# Nanobody mutants against a pyridoxamine 5'-phosphate oxidase domain protein

The target is a pyridoxamine 5'-phosphate oxidase N-terminal domain-containing protein from an Acidimicrobiales bacterium.

Target sequence: MTLADERYVALTTFKKDGTPKPVPVWPVDAGDGRVGFITSSHTWKVKRMLNNANVQLQPSNARGQVKDGTEPVAGTAKVVNGATFEAMNKKVKKKYGYQLKIINFMHGIPGAKTGHANDRAVIITLDNG

Starting nanobody, numbered sequentially along the chain: QVQLVESGGGLVRTGGSLRLSCAASGSGSKIAFAKWYRQAPGLQREWIATIWHDGKTNYASSVEGRFTGSRENEETVYLYLNNLEPEDTAVYYCEVTTRRGFRTYWGQGTQVTVSS

Backbone model:
Amino acid sequence: MTLADERYVALTTFKKDGTPKPVPVWPVDAGDGRVGFITSSHTWKVKRMLNNANVQLQPSNARGQVKDGTEPVAGTAKVVNGATFEAMNKKVKKKYGYQLKIINFMHGIPGAKTGHANDRAVIITLDNG
Amino acid sequence: QVQLVESGGGLVRTGGSLRLSCAASGSGSKIAFAKWYRQAPGLQREWIATIWHDGKTNYASSVEGRFTGSRENEETVYLYLNNLEPEDTAVYYCEVTTRRGFRTYWGQGTQVTVSS
Repeated sequence: MTLADERYVALTTFKKDGTPKPVPVWPVDAGDGRVGFITSSHTWKVKRMLNNANVQLQPSNARGQVKDGTEPVAGTAKVVNGATFEAMNKKVKKKYGYQLKIINFMHGIPGAKTGHANDRAVIITLDNG
Repeated sequence: QVQLVESGGGLVRTGGSLRLSCAASGSGSKIAFAKWYRQAPGLQREWIATIWHDGKTNYASSVEGRFTGSRENEETVYLYLNNLEPEDTAVYYCEVTTRRGFRTYWGQGTQVTVSS
């Protein structure tokens, strides 16, 4: 079972002073042992990853609470758009089906402060040790 | 268990320079990132720099432009202290978070004293 096979992973990005900021994401296989997900370029996690590509992943539930008996894995994030985003978006749609449509709709409802549509893919190269 | 050794402190005149070293050893000692802090007498510990395993660095505004962090290898980072002033006098601490398990370790501290 790889991180890409998980339903949810907790992605931790870091502020400049190293303060961890964990959030749940929907992982998919990005090829060559890498893990990917899609997100909005307007989120703080993207801003942090563009400033500092160092990230941590750990299997979690939908709320980002990590699974017992698992360890965090270090990785390096690359934020991409264009054709690579479109390919990743197709993988996410296959894996999550209508859940993605429902979640994206809900995030676009007035009252969501930065409810922008997903427009970026993040590809994470994992540290294998 | 990871052991962390800081070194490079000492007495230096105003305008001088020092290089602090933070070296990790033991099983699982590869550094994900290291933070440098300092604590002057009577003050709270202050974050001053973060050095990431890929060489990226971040600095507090109080030291930006004068201090430079670098990664020497997977277990060792440096902090170069340039244009030192008496106000930089403090015990300097290294905090290492390891790549394996994201465990956090602190060094013992190294004294930097800047004379007029």

Nothing here has been tested at the bench, so all structures and effects on binding are computed predictions.

## Phe102→Met

Replacing Phe102 in the binder's CDR3 with methionine leaves predicted binding essentially unchanged. The mutation trades an aromatic ring for a flexible hydrophobic chain, but neither version can be placed reliably on the target, so there are no contacts to compare. The starting nanobody remains the parent sequence.

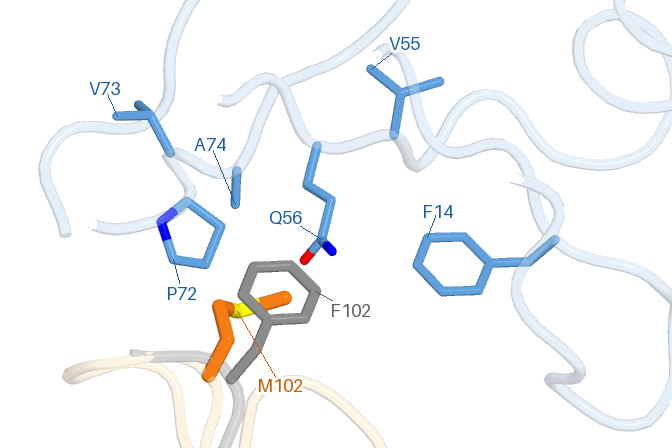
Phe102→Met near target Gln56, Pro72, Val73 and Ala74, with the old side chain in gray, the new one in orange and target residues in blue. The close-ups each come from a single predicted structure, whose polar contacts are dashed; a bond that most other predictions lack is treated as absent in the text.

## Phe33→Tyr

Predicted binding is reduced by Phe33→Tyr in CDR1. Tyrosine adds only a hydroxyl to the ring, and with the binding orientation uncertain both before and after, no contact accounts for the loss. Phe33 stays.

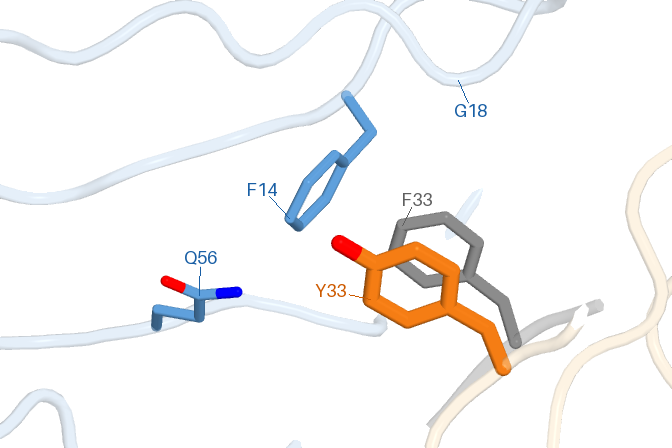
Phe33→Tyr with target Phe14, Gly18 and Gln56.

## Phe102→Leu

With leucine at binder position 102, predicted binding is about the same. This smaller, branched side chain still yields no dependable complex, so the mutant says little about what the position prefers. It is not kept.

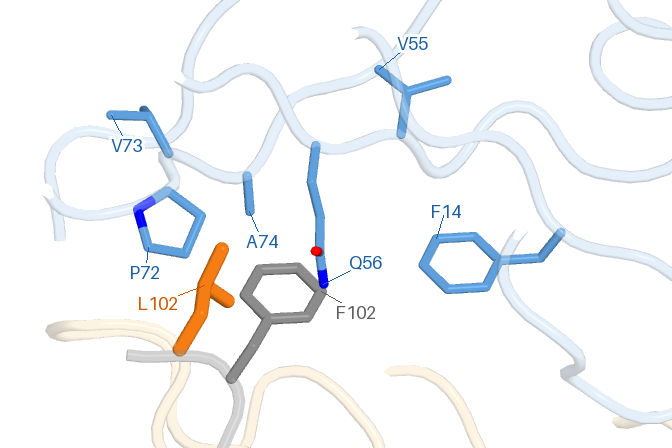
Phe102→Leu near target Gln56, Pro72, Val73 and Ala74.

## Asn58→Tyr

Asn58→Tyr, in CDR2, greatly improves predicted binding, and the nanobody now takes up a well-defined position. Tyr58 rests against target Lys16 and Asn52 and forms a hydrogen bond to the backbone of target Asn51, a helical residue.

Tyrosine plausibly suits this spot because it does two jobs. Its ring offers a broad face to the hydrocarbon part of the lysine, while its hydroxyl can reach a polar backbone group. Asparagine can form hydrogen bonds too, but it is much shorter and has little nonpolar surface. This mutant becomes the parent sequence.

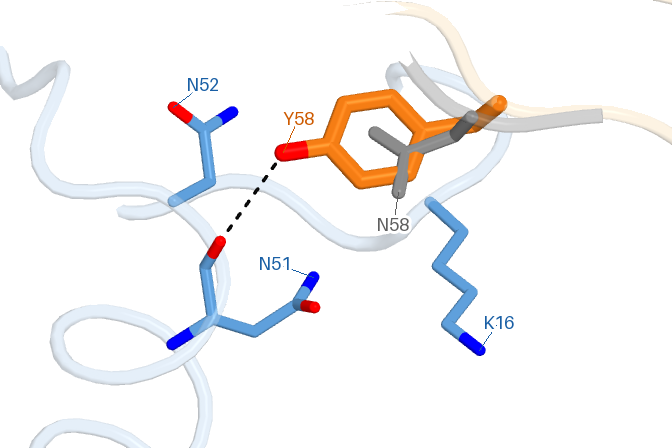
Asn58→Tyr with target Lys16, Asn51 and Asn52.

## Tyr58→Glu

Glutamate at binder position 58 sharply reduces predicted binding. The tyrosine's contacts with target Lys16, Asn51 and Asn52 give way to an uncertain docking arrangement. An acid might seem a natural partner for Lys16, but the result suggests that opposite charge cannot replace the ring and its hydroxyl. Tyr58 is retained.

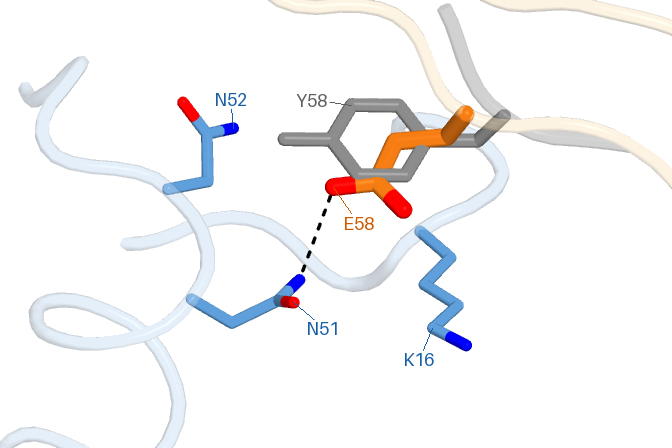
Tyr58→Glu with target Lys16, Asn51 and Asn52.

## Phe102→Ile

Phe102→Ile makes no appreciable difference to predicted binding. In the parent, the binder's phenylalanine lies across target Gln56, Pro72 and Ala74, a patch made of two strand residues and a loop proline. Isoleucine keeps the first two contacts and loses Ala74. An aromatic ring therefore appears dispensable here, although removing it brings no gain. The parent sequence keeps Phe102.

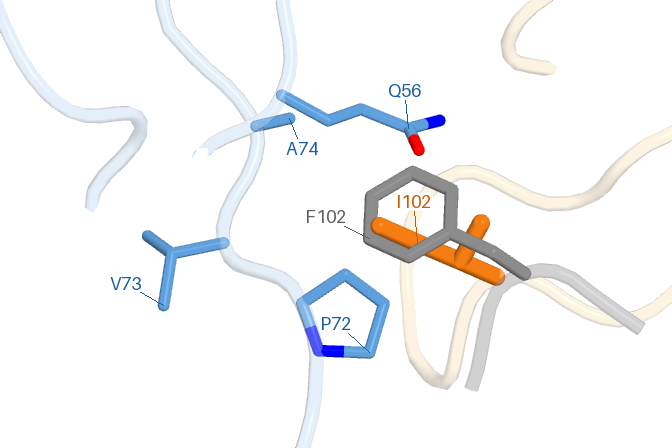
Phe102→Ile with target Gln56, Pro72, Val73 and Ala74.

## Phe33→Met, Lys56→Leu and Phe102→Ile

Together, Phe33→Met, Lys56→Leu and Phe102→Ile improve predicted binding. In CDR1, Met33 gives up the phenylalanine's contact with target Phe14 and only grazes Gly18. In CDR2, Leu56 sits against target Asn52, which the lysine merely brushed. In CDR3, Ile102 again meets target Gln56 and Pro72 without Ala74.

Other contacts shift as well. Binder Arg100 gains a hydrogen bond to the backbone of target Asn128, binder Lys35 loses one to the backbone of Asp17, and Tyr58 no longer leans on Asn52.

The closer fit of Leu56 is one possible source of the gain. However, only Phe102→Ile has been tried alone, with a neutral result, so no single mutation can take the credit. All three enter the parent sequence.

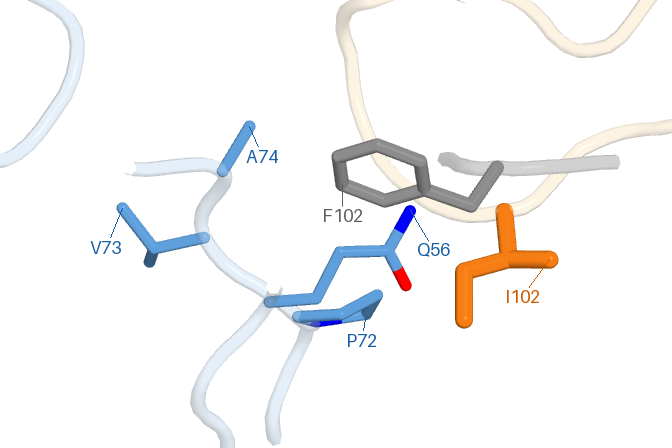
Phe102→Ile, one mutation of the triple mutant, with target Gln56, Pro72, Val73 and Ala74.

## Tyr58→Asn

Returning binder position 58 to asparagine reduces predicted binding severely. Without the ring against target Lys16 and the hydrogen bond to the Asn51 backbone, the nanobody again lacks a settled orientation. The three mutations just added evidently cannot compensate, and the tyrosine stays.

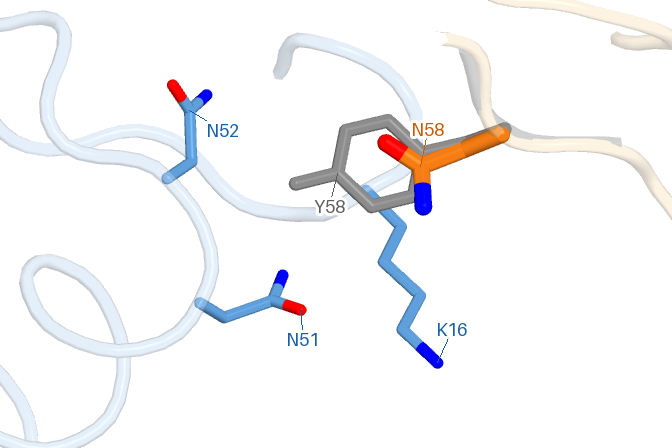
Tyr58→Asn laid onto the parent's pose, with target Lys16, Asn51 and Asn52.

## Tyr58→Leu

A large reduction in predicted binding follows Tyr58→Leu. Leucine offers nonpolar surface that could in principle meet target Lys16, but it has no flat ring and no side-chain group to bond with the Asn51 backbone. No reliable complex emerges.

Taken with glutamate and asparagine, this suggests that charge, polarity and hydrophobicity are each insufficient alone. Whether the ring or the hydroxyl matters more remains open, since all three replacements remove both. The parent keeps Tyr58.

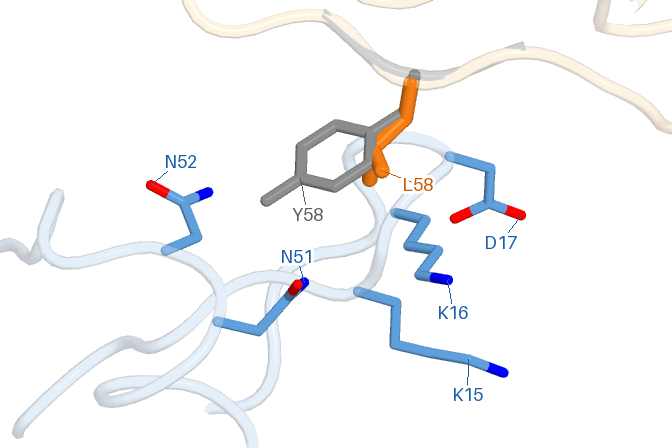
Tyr58→Leu laid onto the parent's pose, with target Lys15, Lys16, Asp17, Asn51 and Asn52.

## Leu56→His

Predicted binding is much reduced when histidine replaces binder Leu56. The leucine's contact with target Asn52 disappears, and the histidine makes only a glancing approach to Asn51. In CDR3, binder Arg100 loses its hydrogen bond to the target's Asn128 backbone, while binder Arg103 gains a salt bridge to target Glu71.

The flat, polar imidazole seems to fit beside Asn52 less well than leucine does, and the new salt bridge is not enough to offset the losses. The mutant is set aside.

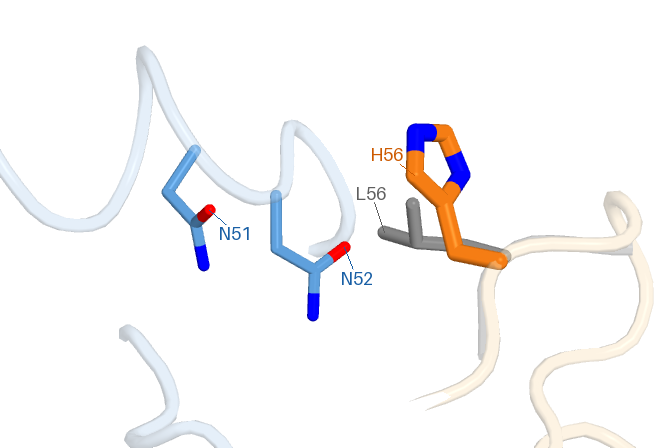
Leu56→His with target Asn51 and Asn52.

## Gly101→Ala

Adding a methyl group in CDR3 through Gly101→Ala improves predicted binding. Neither residue makes a persistent contact with the target, so direct interactions do not explain the gain.

Alanine allows fewer backbone conformations than glycine and may steady the loop. Consistent with that idea, the neighboring Ile102 now reaches target Val73 and Ala74 as well as Gln56 and Pro72. Ala101 is carried into the parent sequence.

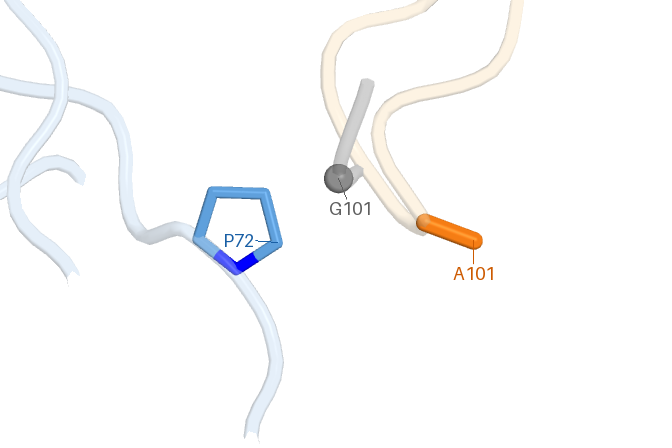
Gly101→Ala near target Pro72.

## Ile102→Leu

Exchanging binder Ile102 for its isomer leucine reduces predicted binding. Both touch target Gln56, Pro72, Val73 and Ala74, so the identity of the partners gives no explanation. Leucine branches one carbon farther from the backbone, which may alter the fit against this patch. Its earlier neutral result is a poor guide, because that parent had no defined binding orientation. Ile102 remains.

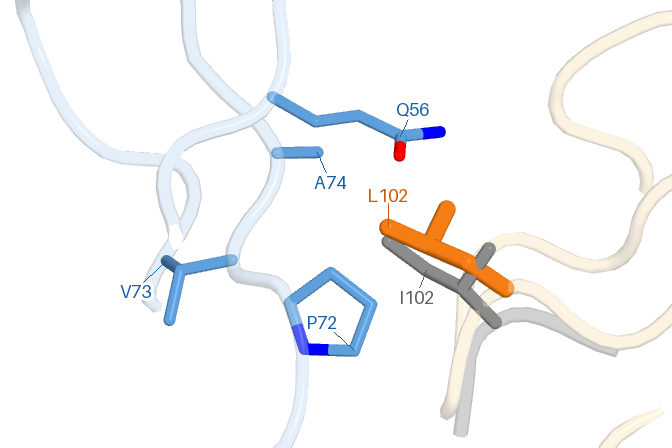
Ile102→Leu with target Gln56, Pro72, Val73 and Ala74.

## Arg99→Glu

Reversing the charge with Arg99→Glu in CDR3 greatly reduces predicted binding. The binder's arginine forms a salt bridge with target Asp127, in a loop near the end of the chain, whereas glutamate finds no lasting partner. The mutation probably costs twice, by removing an attraction and bringing like charges near each other.

Binder Lys35 picks up a contact with target Gly18, and Tyr58 one with Asn51, but these do not make up the difference. Arg99 is kept.

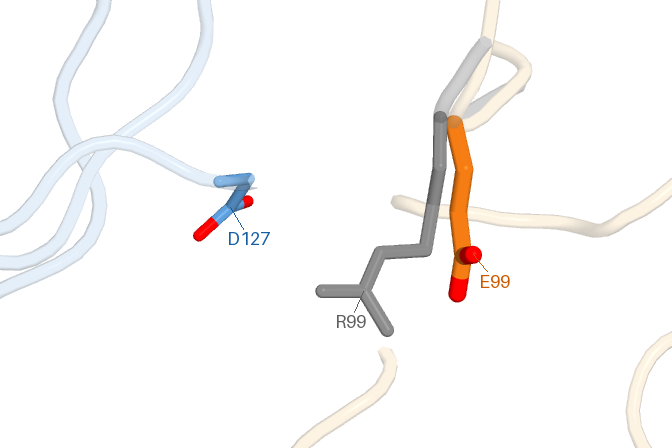
Arg99→Glu with target Asp127.

## Arg99→Val

With valine in place of binder Arg99, predicted binding is reduced, though less steeply than with glutamate. The short, uncharged side chain loses the salt bridge to target Asp127 and makes no stable contact of its own.

Arginine, valine and glutamate thus rank in the order positive, neutral, negative, as expected if the position responds to the aspartate's charge. The parent sequence stays as it is.

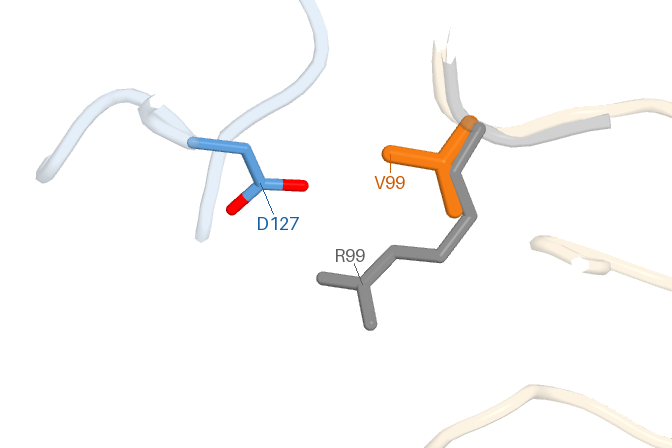
Arg99→Val with target Asp127.

## Leu56→Gln

Leu56→Gln leaves predicted binding strongly reduced. The binder's glutamine forms a hydrogen bond to target Asn52 where leucine made a nonpolar contact. Pairing two amides looks attractive, but both also bond readily to water, so the net benefit can be small.

With histidine also faring poorly, the likely preference is for a compact hydrophobic side chain, even though the target partner is polar. Leu56 is retained.

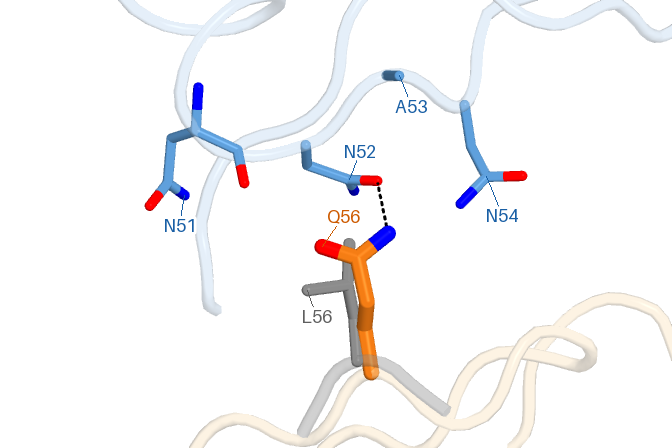
Leu56→Gln with target Asn51, Asn52, Ala53 and Asn54.

## Tyr58→Glu, Arg100→Asn and Ile102→Met

The combination of Tyr58→Glu, Arg100→Asn and Ile102→Met reduces predicted binding by a wide margin, and the complex can no longer be modelled with confidence. In the parent, Tyr58 engages target Lys16 and the Asn51 backbone, Arg100 just skims Gly129, and Ile102 covers Gln56, Pro72, Val73 and Ala74.

Tyr58→Glu alone had the same effect in an earlier parent and could well account for this result. The separate effects of Asn100 and Met102 cannot be read from it. None of the three is kept.

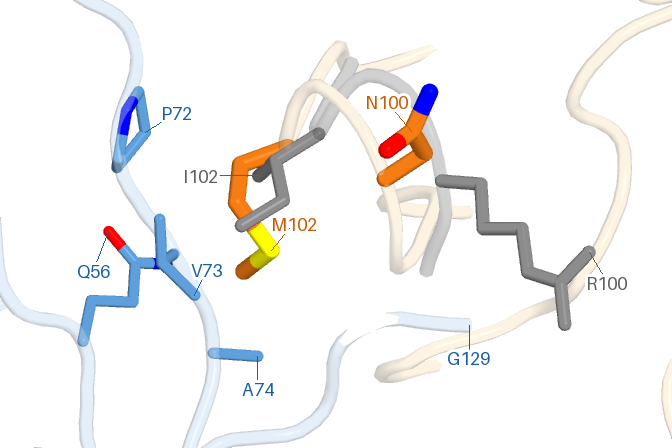
Ile102→Met and Arg100→Asn with target Gln56, Pro72, Val73, Ala74 and Gly129.

## Ile102→Pro

Proline at binder position 102 reduces predicted binding. It still meets target Gln56 and Pro72 but loses the isoleucine's contacts with Val73 and Ala74. Its ring folds back onto the backbone, which shortens its reach and restricts the loop's shape, and either could contribute. The parent keeps isoleucine.

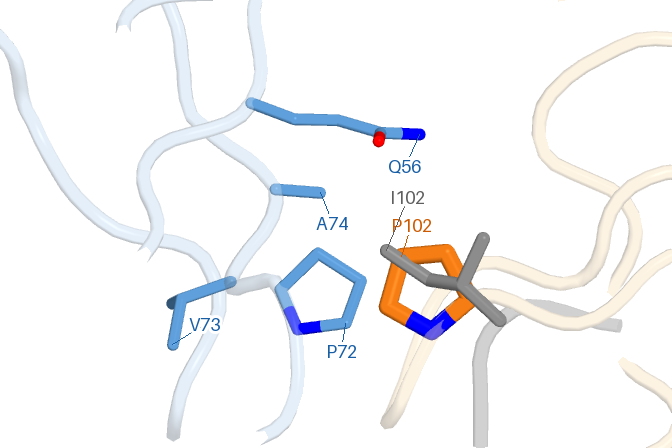
Ile102→Pro with target Gln56, Pro72, Val73 and Ala74.

## The resulting design

The best design overall carries Phe33→Met, Lys56→Leu, Asn58→Tyr, Gly101→Ala and Phe102→Ile. Its predicted binding is greatly improved over the starting nanobody, and its interface is modelled with confidence.

Final sequence: QVQLVESGGGLVRTGGSLRLSCAASGSGSKIAMAKWYRQAPGLQREWIATIWHDGLTYYASSVEGRFTGSRENEETVYLYLNNLEPEDTAVYYCEVTTRRAIRTYWGQGTQVTVSS

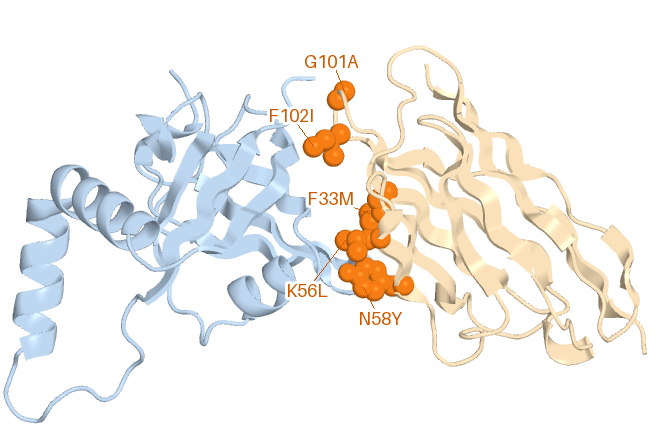
The whole final complex, with the target in pale blue, the binder in pale orange and the side chains that differ from the start as orange spheres.

## What the target wants from a binder

Above all, the predictions favor tyrosine at binder position 58, lying against target Lys16 and hydrogen bonded to the Asn51 backbone. Nearby, they favor hydrophobic Leu56 against target Asn52. In CDR3, they favor positively charged Arg99 opposite target Asp127, alanine over glycine at 101, and Ile102 across target Gln56, Pro72, Val73 and Ala74. Phenylalanine did as well as isoleucine at 102 in an earlier parent, and Met33 was never tested alone.

Several binder residues that were never mutated complete the modelled interface. Lys35 and Thr50 form hydrogen bonds to the backbones of target Asp17 and Lys16, respectively, and framework Trp47 rests against both. Trp52 contacts target Phe14 and Asn54, while His53 and Asp54 each form a hydrogen bond to that same asparagine. These are sensible to preserve, although their individual importance is untested.

The predictions disfavor glutamate, asparagine or leucine at binder position 58, polar histidine or glutamine at 56, valine and especially glutamate at 99, and leucine or proline in place of Ile102. They also caution against judging a mutant by an added hydrogen bond or salt bridge, since neither makes up for replacing Leu56.